The target is a post-transcriptional regulator from Paenibacillus, or possibly one domain of it. Its site combines helical surfaces with loops, mixing hydrophobic and acidic side chains.

Target sequence: MQLNGITFSAEEIEEIELLKELCEGMTVDGIEVVCFKVLSDLLNNRVKFEDFPQEVLHITQLQVNDYVHFWSEVDWFDSRLAESVAIKFSRVLGN

Starting 84-residue minibinder: SFFEGLSTEELIEFLKLLVEEFKKRSKNKKKNEEAERMVEEAEKLPNRKKIMFFIMIMLKWIAKLLGKDKAKEILEEVIKKVEQ

Backbone model:
Amino acid sequence: MQLNGITFSAEEIEEIELLKELCEGMTVDGIEVVCFKVLSDLLNNRVKFEDFPQEVLHITQLQVNDYVHFWSEVDWFDSRLAESVAIKFSRVLGN
Amino acid sequence: SFFEGLSTEELIEFLKLLVEEFKKRSKNKKKNEEAERMVEEAEKLPNRKKIMFFIMIMLKWIAKLLGKDKAKEILEEVIKKVEQ
């Protein structure tokens, strides 16, 4: 499955959909975790990138950056799938 | 949200309870060691954002092991324990 020229594997899509469901209603630093829902909606063609308010895209970018940073610091366990999702998500957002 | 009302110490307790639930059911020694290390790092140098990411990972691992419905049940049980 492809978004902005970036290909997501079936395992990566399953990861995104699982995290979207498990993180529903969850907040970090007072901000609802929305990045997995945003990526899911884009991957499933429910919305286009252009349909999001700029504030939602900005919050999504910050959450993805935090996720990428987290995985870069935690190198003692196998994080290849989560790192791949986070890197690809960052590229989809134009990073 | 439930998590915003928790102190950092309560978040660590939440993580520990999830790790205990995972270890009860998991035969994967490497993942069990990694789960224990999440608790150790959370206790040694507490950081709320880092602990929340560990909680997300543990929920994911529980869901992959037991299915989404059981993971949600365990989540609700741990919420109740921490609220007490």

Every structure and binding outcome here is predicted by computation, not measured. The starting design is the first running best.

## Variant 1: K49R

Binder Lys49 lies against target Val28 and Asp66 and forms salt bridges with Asp29 and Asp66. With arginine, predicted affinity falls. Both bridges survive, so the contacts offer little explanation.

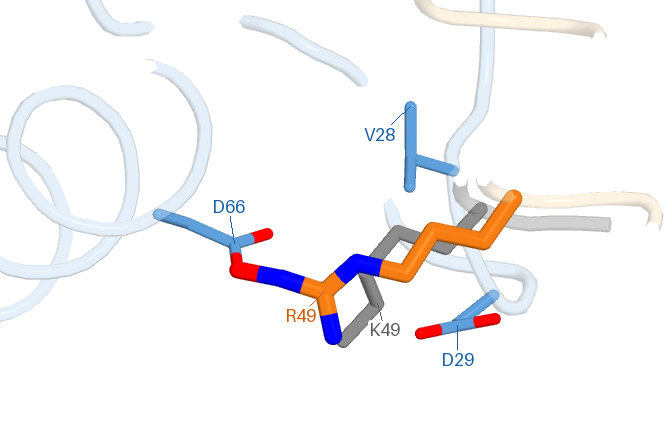
K49R beside target Val28, Asp29 and Asp66, with the old side chain gray, the new one orange and target residues blue. Here and below, any dashes link polar atoms that lie close in one sampled model; the text goes by what most predictions agree on, which may be fewer bonds.

## Variant 2: S1H

Binder Ser1 hydrogen-bonds to target Thr27. Histidine leaves predicted affinity about the same and is not kept. It only grazes Thr27, suggesting that this terminal hydrogen bond contributes little.

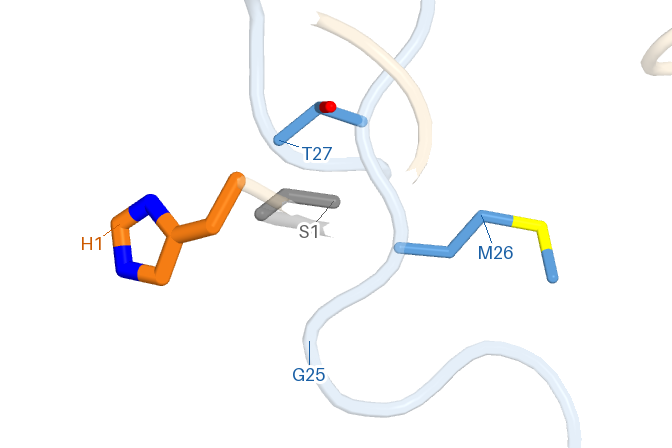
S1H near target Gly25, Met26 and Thr27.

## Variant 3: R37S/M52G/K72V

Binder Arg37 touches target Trp76, Met52 rests on target Met26 and Val28, and Lys72 pairs with target Glu21. Predicted affinity falls sharply, and no reliable binding pose emerges. Lost packing, a lost charge pair and a helix-weakening glycine could each contribute.

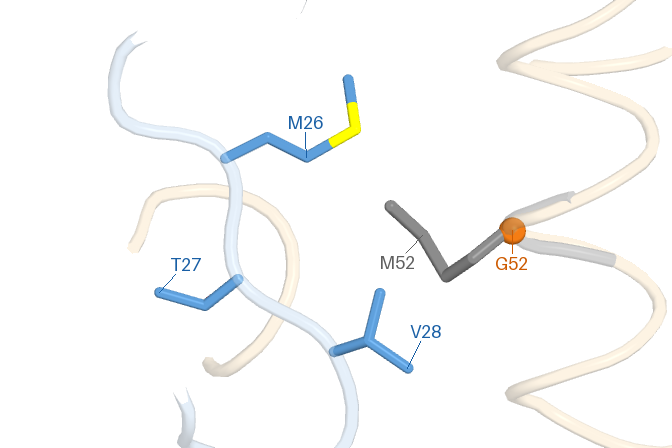
M52G overlaid on the earlier pose, near target Met26, Thr27 and Val28.

## Variant 4: F53W

Phe53, on the binder's third helix, contacts target Asp66, Tyr67 and Phe70. Tryptophan is predicted to boost binding and gives a new running best. It keeps those partners and adds target Phe36 and Gln63, so the larger ring probably fills this aromatic pocket better. Binder Lys50 also gains a salt bridge to target Glu73, while binder Glu34 and Arg37 leave target Trp76.

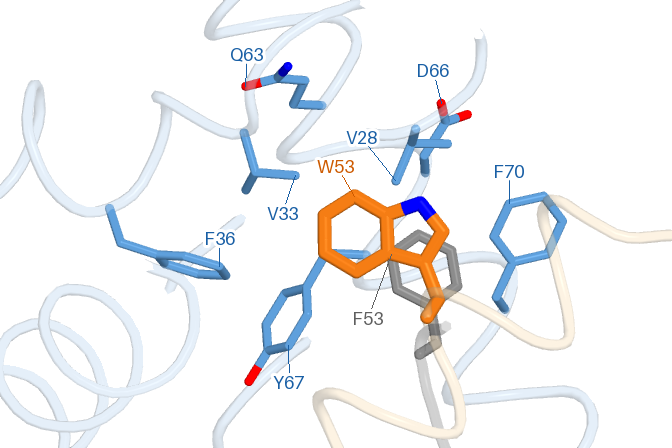
F53W among target Phe36, Gln63, Asp66, Tyr67 and Phe70.

## Variant 5: E41K/K49E/K68H

Binder Glu41 touches target Trp76, while Lys49 and Lys68 form salt bridges with target Asp66 and Glu21, respectively. Predicted affinity decreases steeply, leaving no dependable pose. Placing glutamate beside two target aspartates is a plausible cause, though the mutations are not separated.

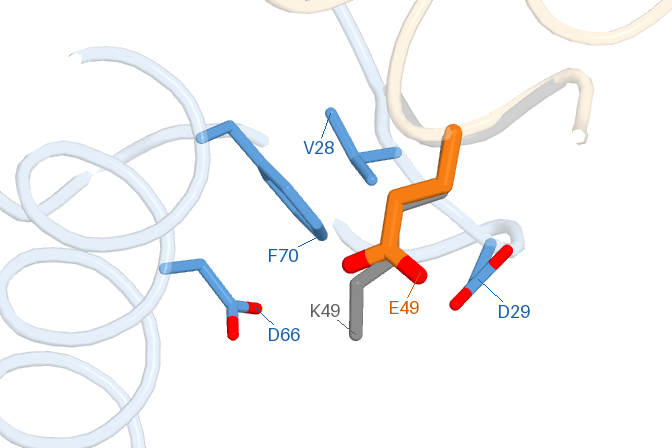
K49E overlaid on the earlier pose, near target Val28, Asp29 and Asp66.

## Variant 6: L59I/L75V

Binder Leu59 brushes target Leu22 and Met26, and Leu75 sits against that methionine. The pair is predicted to diminish binding. Ile59 settles against target Leu22, but Val75 has no lasting contact, perhaps because it is too short.

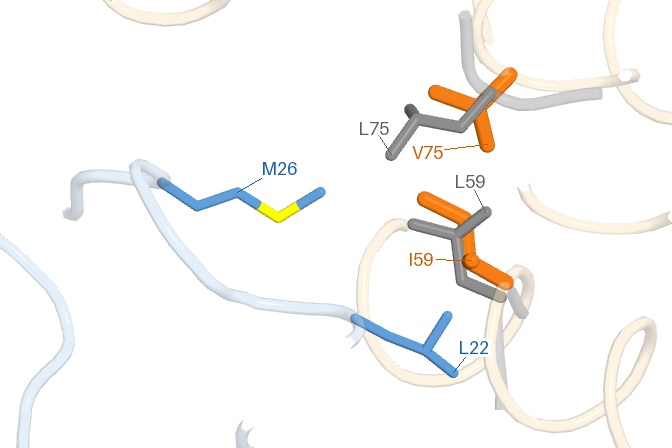
L59I/L75V beside target Leu22 and Met26.

## Variant 7: M52S/W53D

Binder Met52 now just skims target Thr27 and Val28, while Trp53 fills the aromatic pocket. Predicted affinity plunges, and the pose becomes uncertain. Aspartate likely suits the pocket poorly, removing the ring and bringing negative charge near target Asp66, although Ser52 may share the blame.

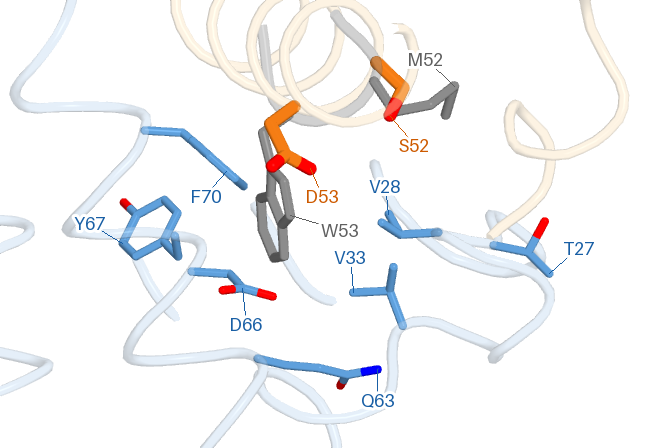
M52S/W53D overlaid on the earlier pose, with target Val28, Asp66, Tyr67 and Phe70.

## Variant 8: M56Q/A63L/K72H

Binder Met56 nestles against target Cys23, Met26 and Val33, Ala63 meets target Leu18, and Lys72 pairs with target Glu21. The variant is predicted to diminish binding greatly, with no trustworthy pose. A polar amide in a hydrophobic patch, extra bulk and a weakened charge pair are all possible causes.

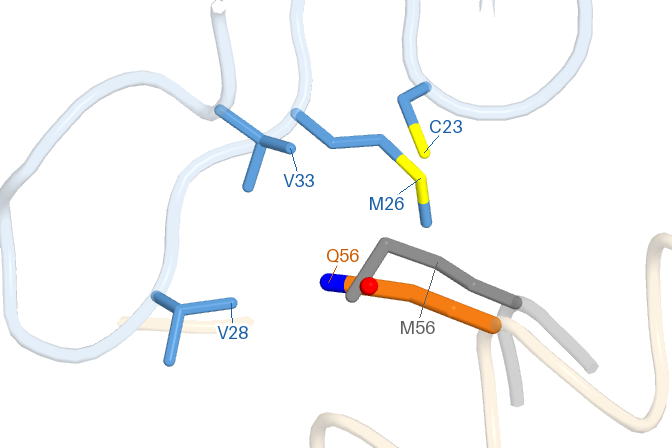
M56Q near target Cys23, Met26, Val28 and Val33.

## Variant 9: R25K/W53F/I57V

Binder Arg25 has no stable target contact, Trp53 occupies the pocket, and Ile57 touches target Trp71 and Phe77. Predicted affinity falls a long way. Lys25 stays off the interface, Val57 meets target Phe70 and Trp71, and Phe53 gives up target Phe36 and Gln63. That fits the earlier preference for tryptophan, though the other mutations may add to the loss.

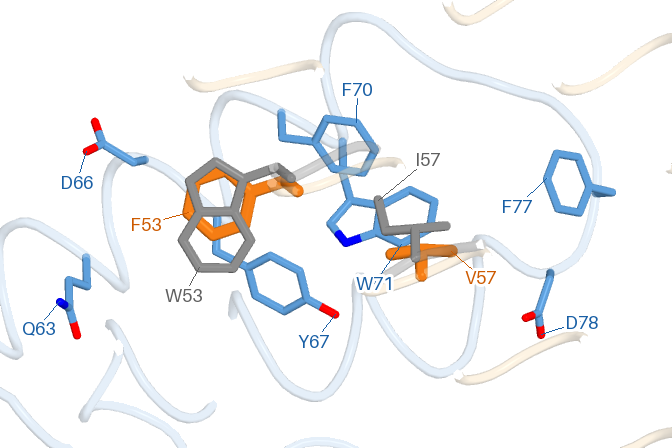
W53F/I57V among target Gln63, Tyr67, Phe70, Trp71 and Phe77.

## Variant 10: E41V

Binder Glu41 leans on target Trp76. With valine, predicted affinity decreases. The contact persists, so the cause is unclear; valine's lower helix propensity is one possibility.

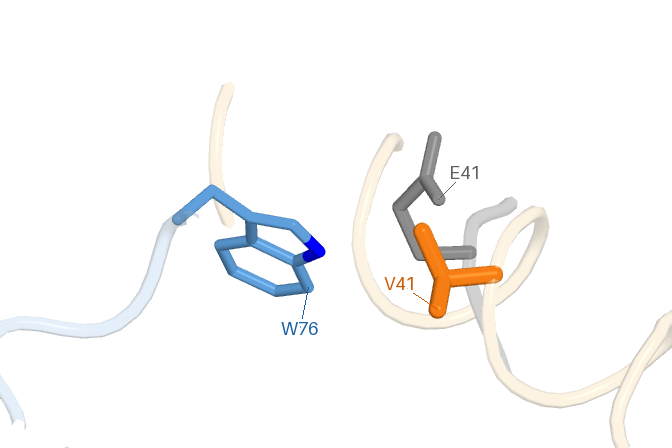
E41V beside target Trp76.

## Variant 11: L75M

Binder Leu75 contacts target Met26. Predicted affinity holds roughly steady with methionine, and the running best is unchanged. Met75 lightly touches target Leu22 and Met26, so this hydrophobic swap seems to add little.

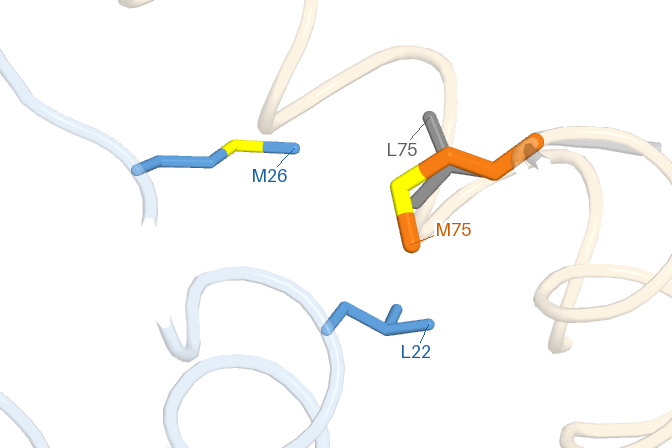
L75M near target Leu22 and Met26.

## Variant 12: L45F/L59F

Binder Leu45 sits in a loop without steady target contact, and Leu59 grazes target Leu22 and Met26. Predicted affinity falls substantially. Phe45 stays off the target and Phe59 presses on both neighbours, but binder Ala63 loses target Leu18, and other contacts shift around target Glu73 and Trp76. The added bulk may change how the helices sit.

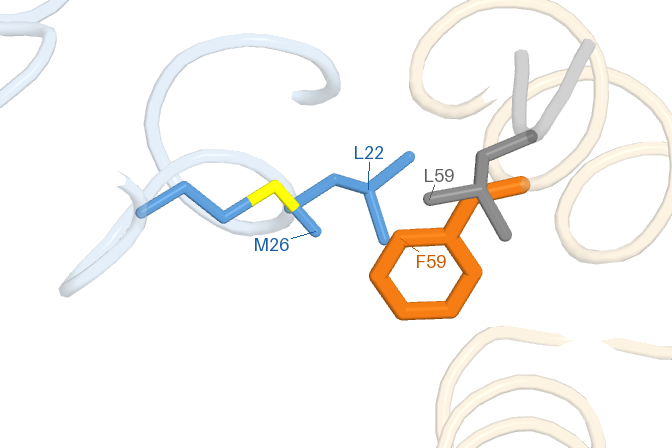
L59F beside target Leu22 and Met26.

## Variant 13: E34A/L75K

Binder Glu34 has no consistent target contact at this stage, and Leu75 rests on target Met26. Predicted affinity rises, making this the running best. Ala34 touches target Trp76, while Lys75 keeps the Met26 contact and hydrogen-bonds to the backbone of target Leu22 and Glu24.

Lysine plausibly suits this spot because its chain can pack while its amine reaches carbonyls at the end of a target helix. Binder Met52, Ile55 and Leu59 also gain packing nearby. Neither mutation is tested alone, so the credit is shared.

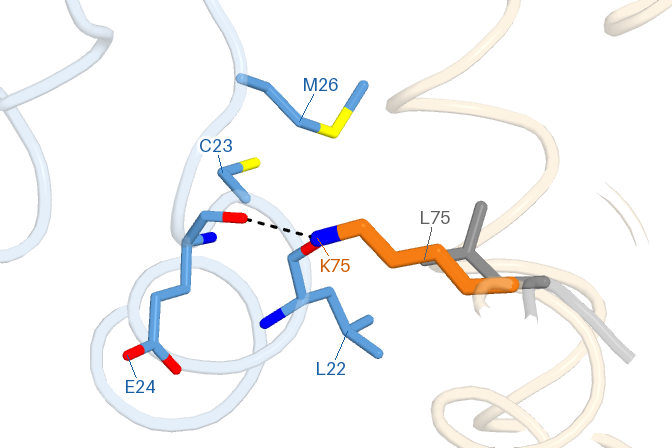
L75K with target Leu22, Cys23, Glu24 and Met26.

## Variant 14: I55A/A63L

Binder Ile55 lies on target Met26, and Ala63 on target Leu18 and Leu22. Together the mutations are predicted to diminish binding severely. Ala55 loses its contact, and Leu63 retains only target Leu18. One side chain may now be too small and the other too large.

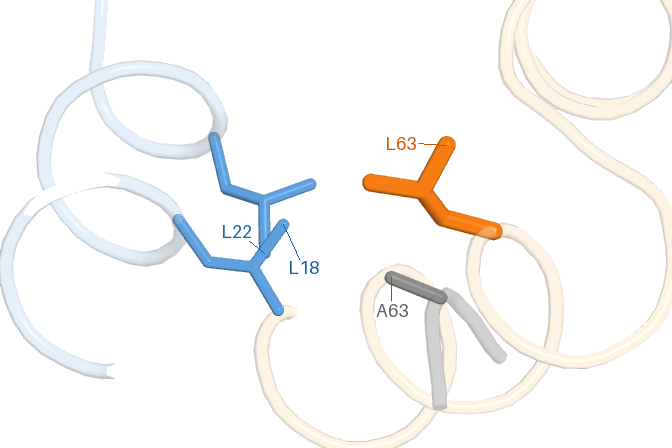
A63L beside target Leu18 and Leu22.

## Variant 15: F3L/I57R/K75L

Binder Phe3 and Lys75 both touch target Met26, the lysine also bonding to the target backbone, and Ile57 contacts target Phe77. Predicted affinity decreases markedly. Leu3 hardly reaches Met26, Leu75 has no steady contact, and Arg57 lies against target Trp71. Losing the hydrogen bonds and placing a charge among aromatic rings may both be costly.

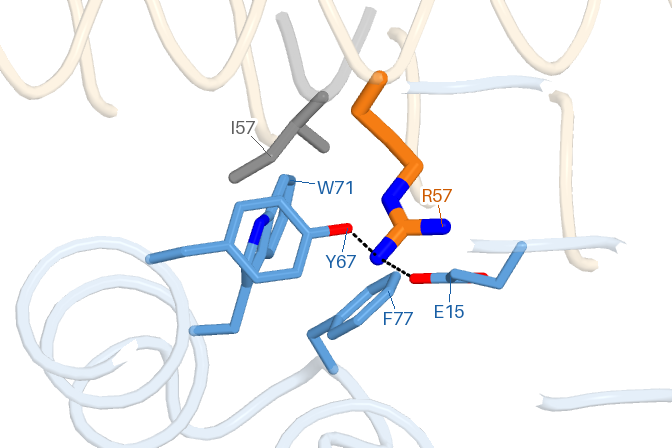
I57R among target Glu15, Tyr67, Trp71 and Phe77.

## Variant 16: L59A/K75H

Binder Leu59 packs against target Leu22 and Met26, next to the backbone that Lys75 bonds to. Predicted affinity falls heavily, and no convincing pose remains. Alanine probably leaves a gap, and histidine may lack lysine's reach.

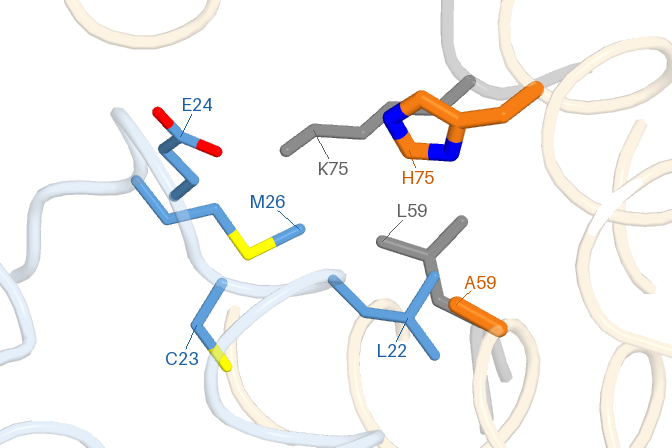
L59A/K75H near target Leu22, Cys23, Glu24 and Met26.

## Variant 17: W61I/D69E/K80E

Binder Trp61 touches target Phe77, whereas Asp69 and Lys80 have no steady target partners. Predicted affinity increases, and this becomes the running best. Ile61 meets target Trp71 and binder Ile57 gains target Phe70, which may mean a closer fit against these rings. Glu80 stays off the interface, and Glu69 sits near the like charge of target Glu21, so not every mutation need be helping.

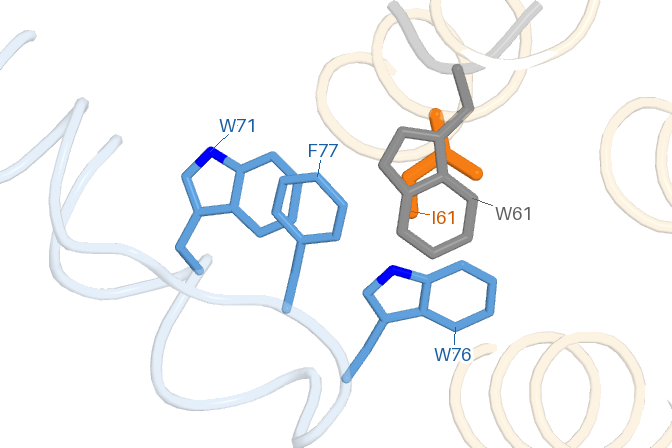
W61I near target Trp71, Trp76 and Phe77.

## Variant 18: W53V/A71I

Binder Trp53 spans target Val28, Phe36, Gln63, Asp66, Tyr67 and Phe70, while Ala71 skims target Leu22. Predicted affinity falls sharply. Ile71 still only skims that leucine, and Val53 keeps just target Tyr67 and Phe70. An underfilled pocket is the likeliest explanation, though it is not isolated.

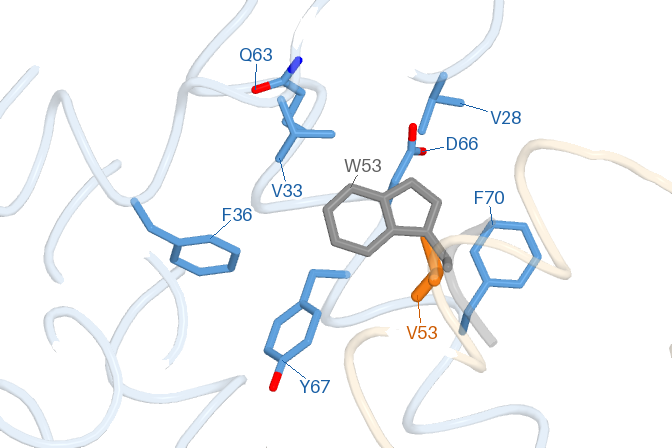
W53V among target Val28, Phe36, Gln63, Asp66, Tyr67 and Phe70.

## The overall best design

Variant 17 is the overall best, carrying E34A/F53W/W61I/D69E/L75K/K80E. Its predicted affinity is far above that of the start, and its interface is modelled with confidence.

Final sequence: SFFEGLSTEELIEFLKLLVEEFKKRSKNKKKNEAAERMVEEAEKLPNRKKIMWFIMIMLKIIAKLLGKEKAKEIKEEVIEKVEQ

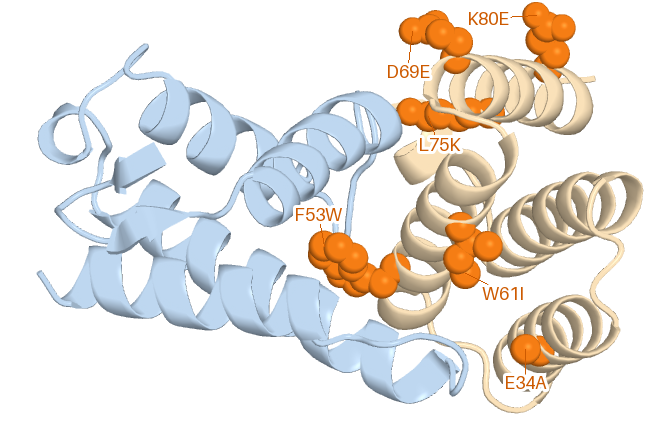
The final complex, with the target pale blue, the binder pale orange and side chains that differ from the start as orange spheres.

## What this target wants

The predictions favor a hydrophobic face on the binder's third helix. The clearest preference is tryptophan at 53, reaching target Phe36 and Gln63 as well as Tyr67 and Phe70. Binder Phe54, Ile57 and Ile61 cover the adjoining surface from target Phe70 to Val74. Binder Phe3, Met52, Ile55, Met56 and Leu59 surround target Met26, and a small Ala63 meets target Leu18.

Around that core, the predictions favor binder lysines: 49 for target Asp66, 60 for Glu15, 68 and 72 for Glu21, and 75 for the backbone of Leu22 and Glu24.

They argue against smaller residues at binder position 53, polar or truncated side chains in the hydrophobic face, and extra bulk at 59 or 63. Acid at 49 also looks unfavorable, and even arginine there or valine at 41 lowers predicted affinity. Most of the other warnings come from combined mutations, so they are less certain for any single position.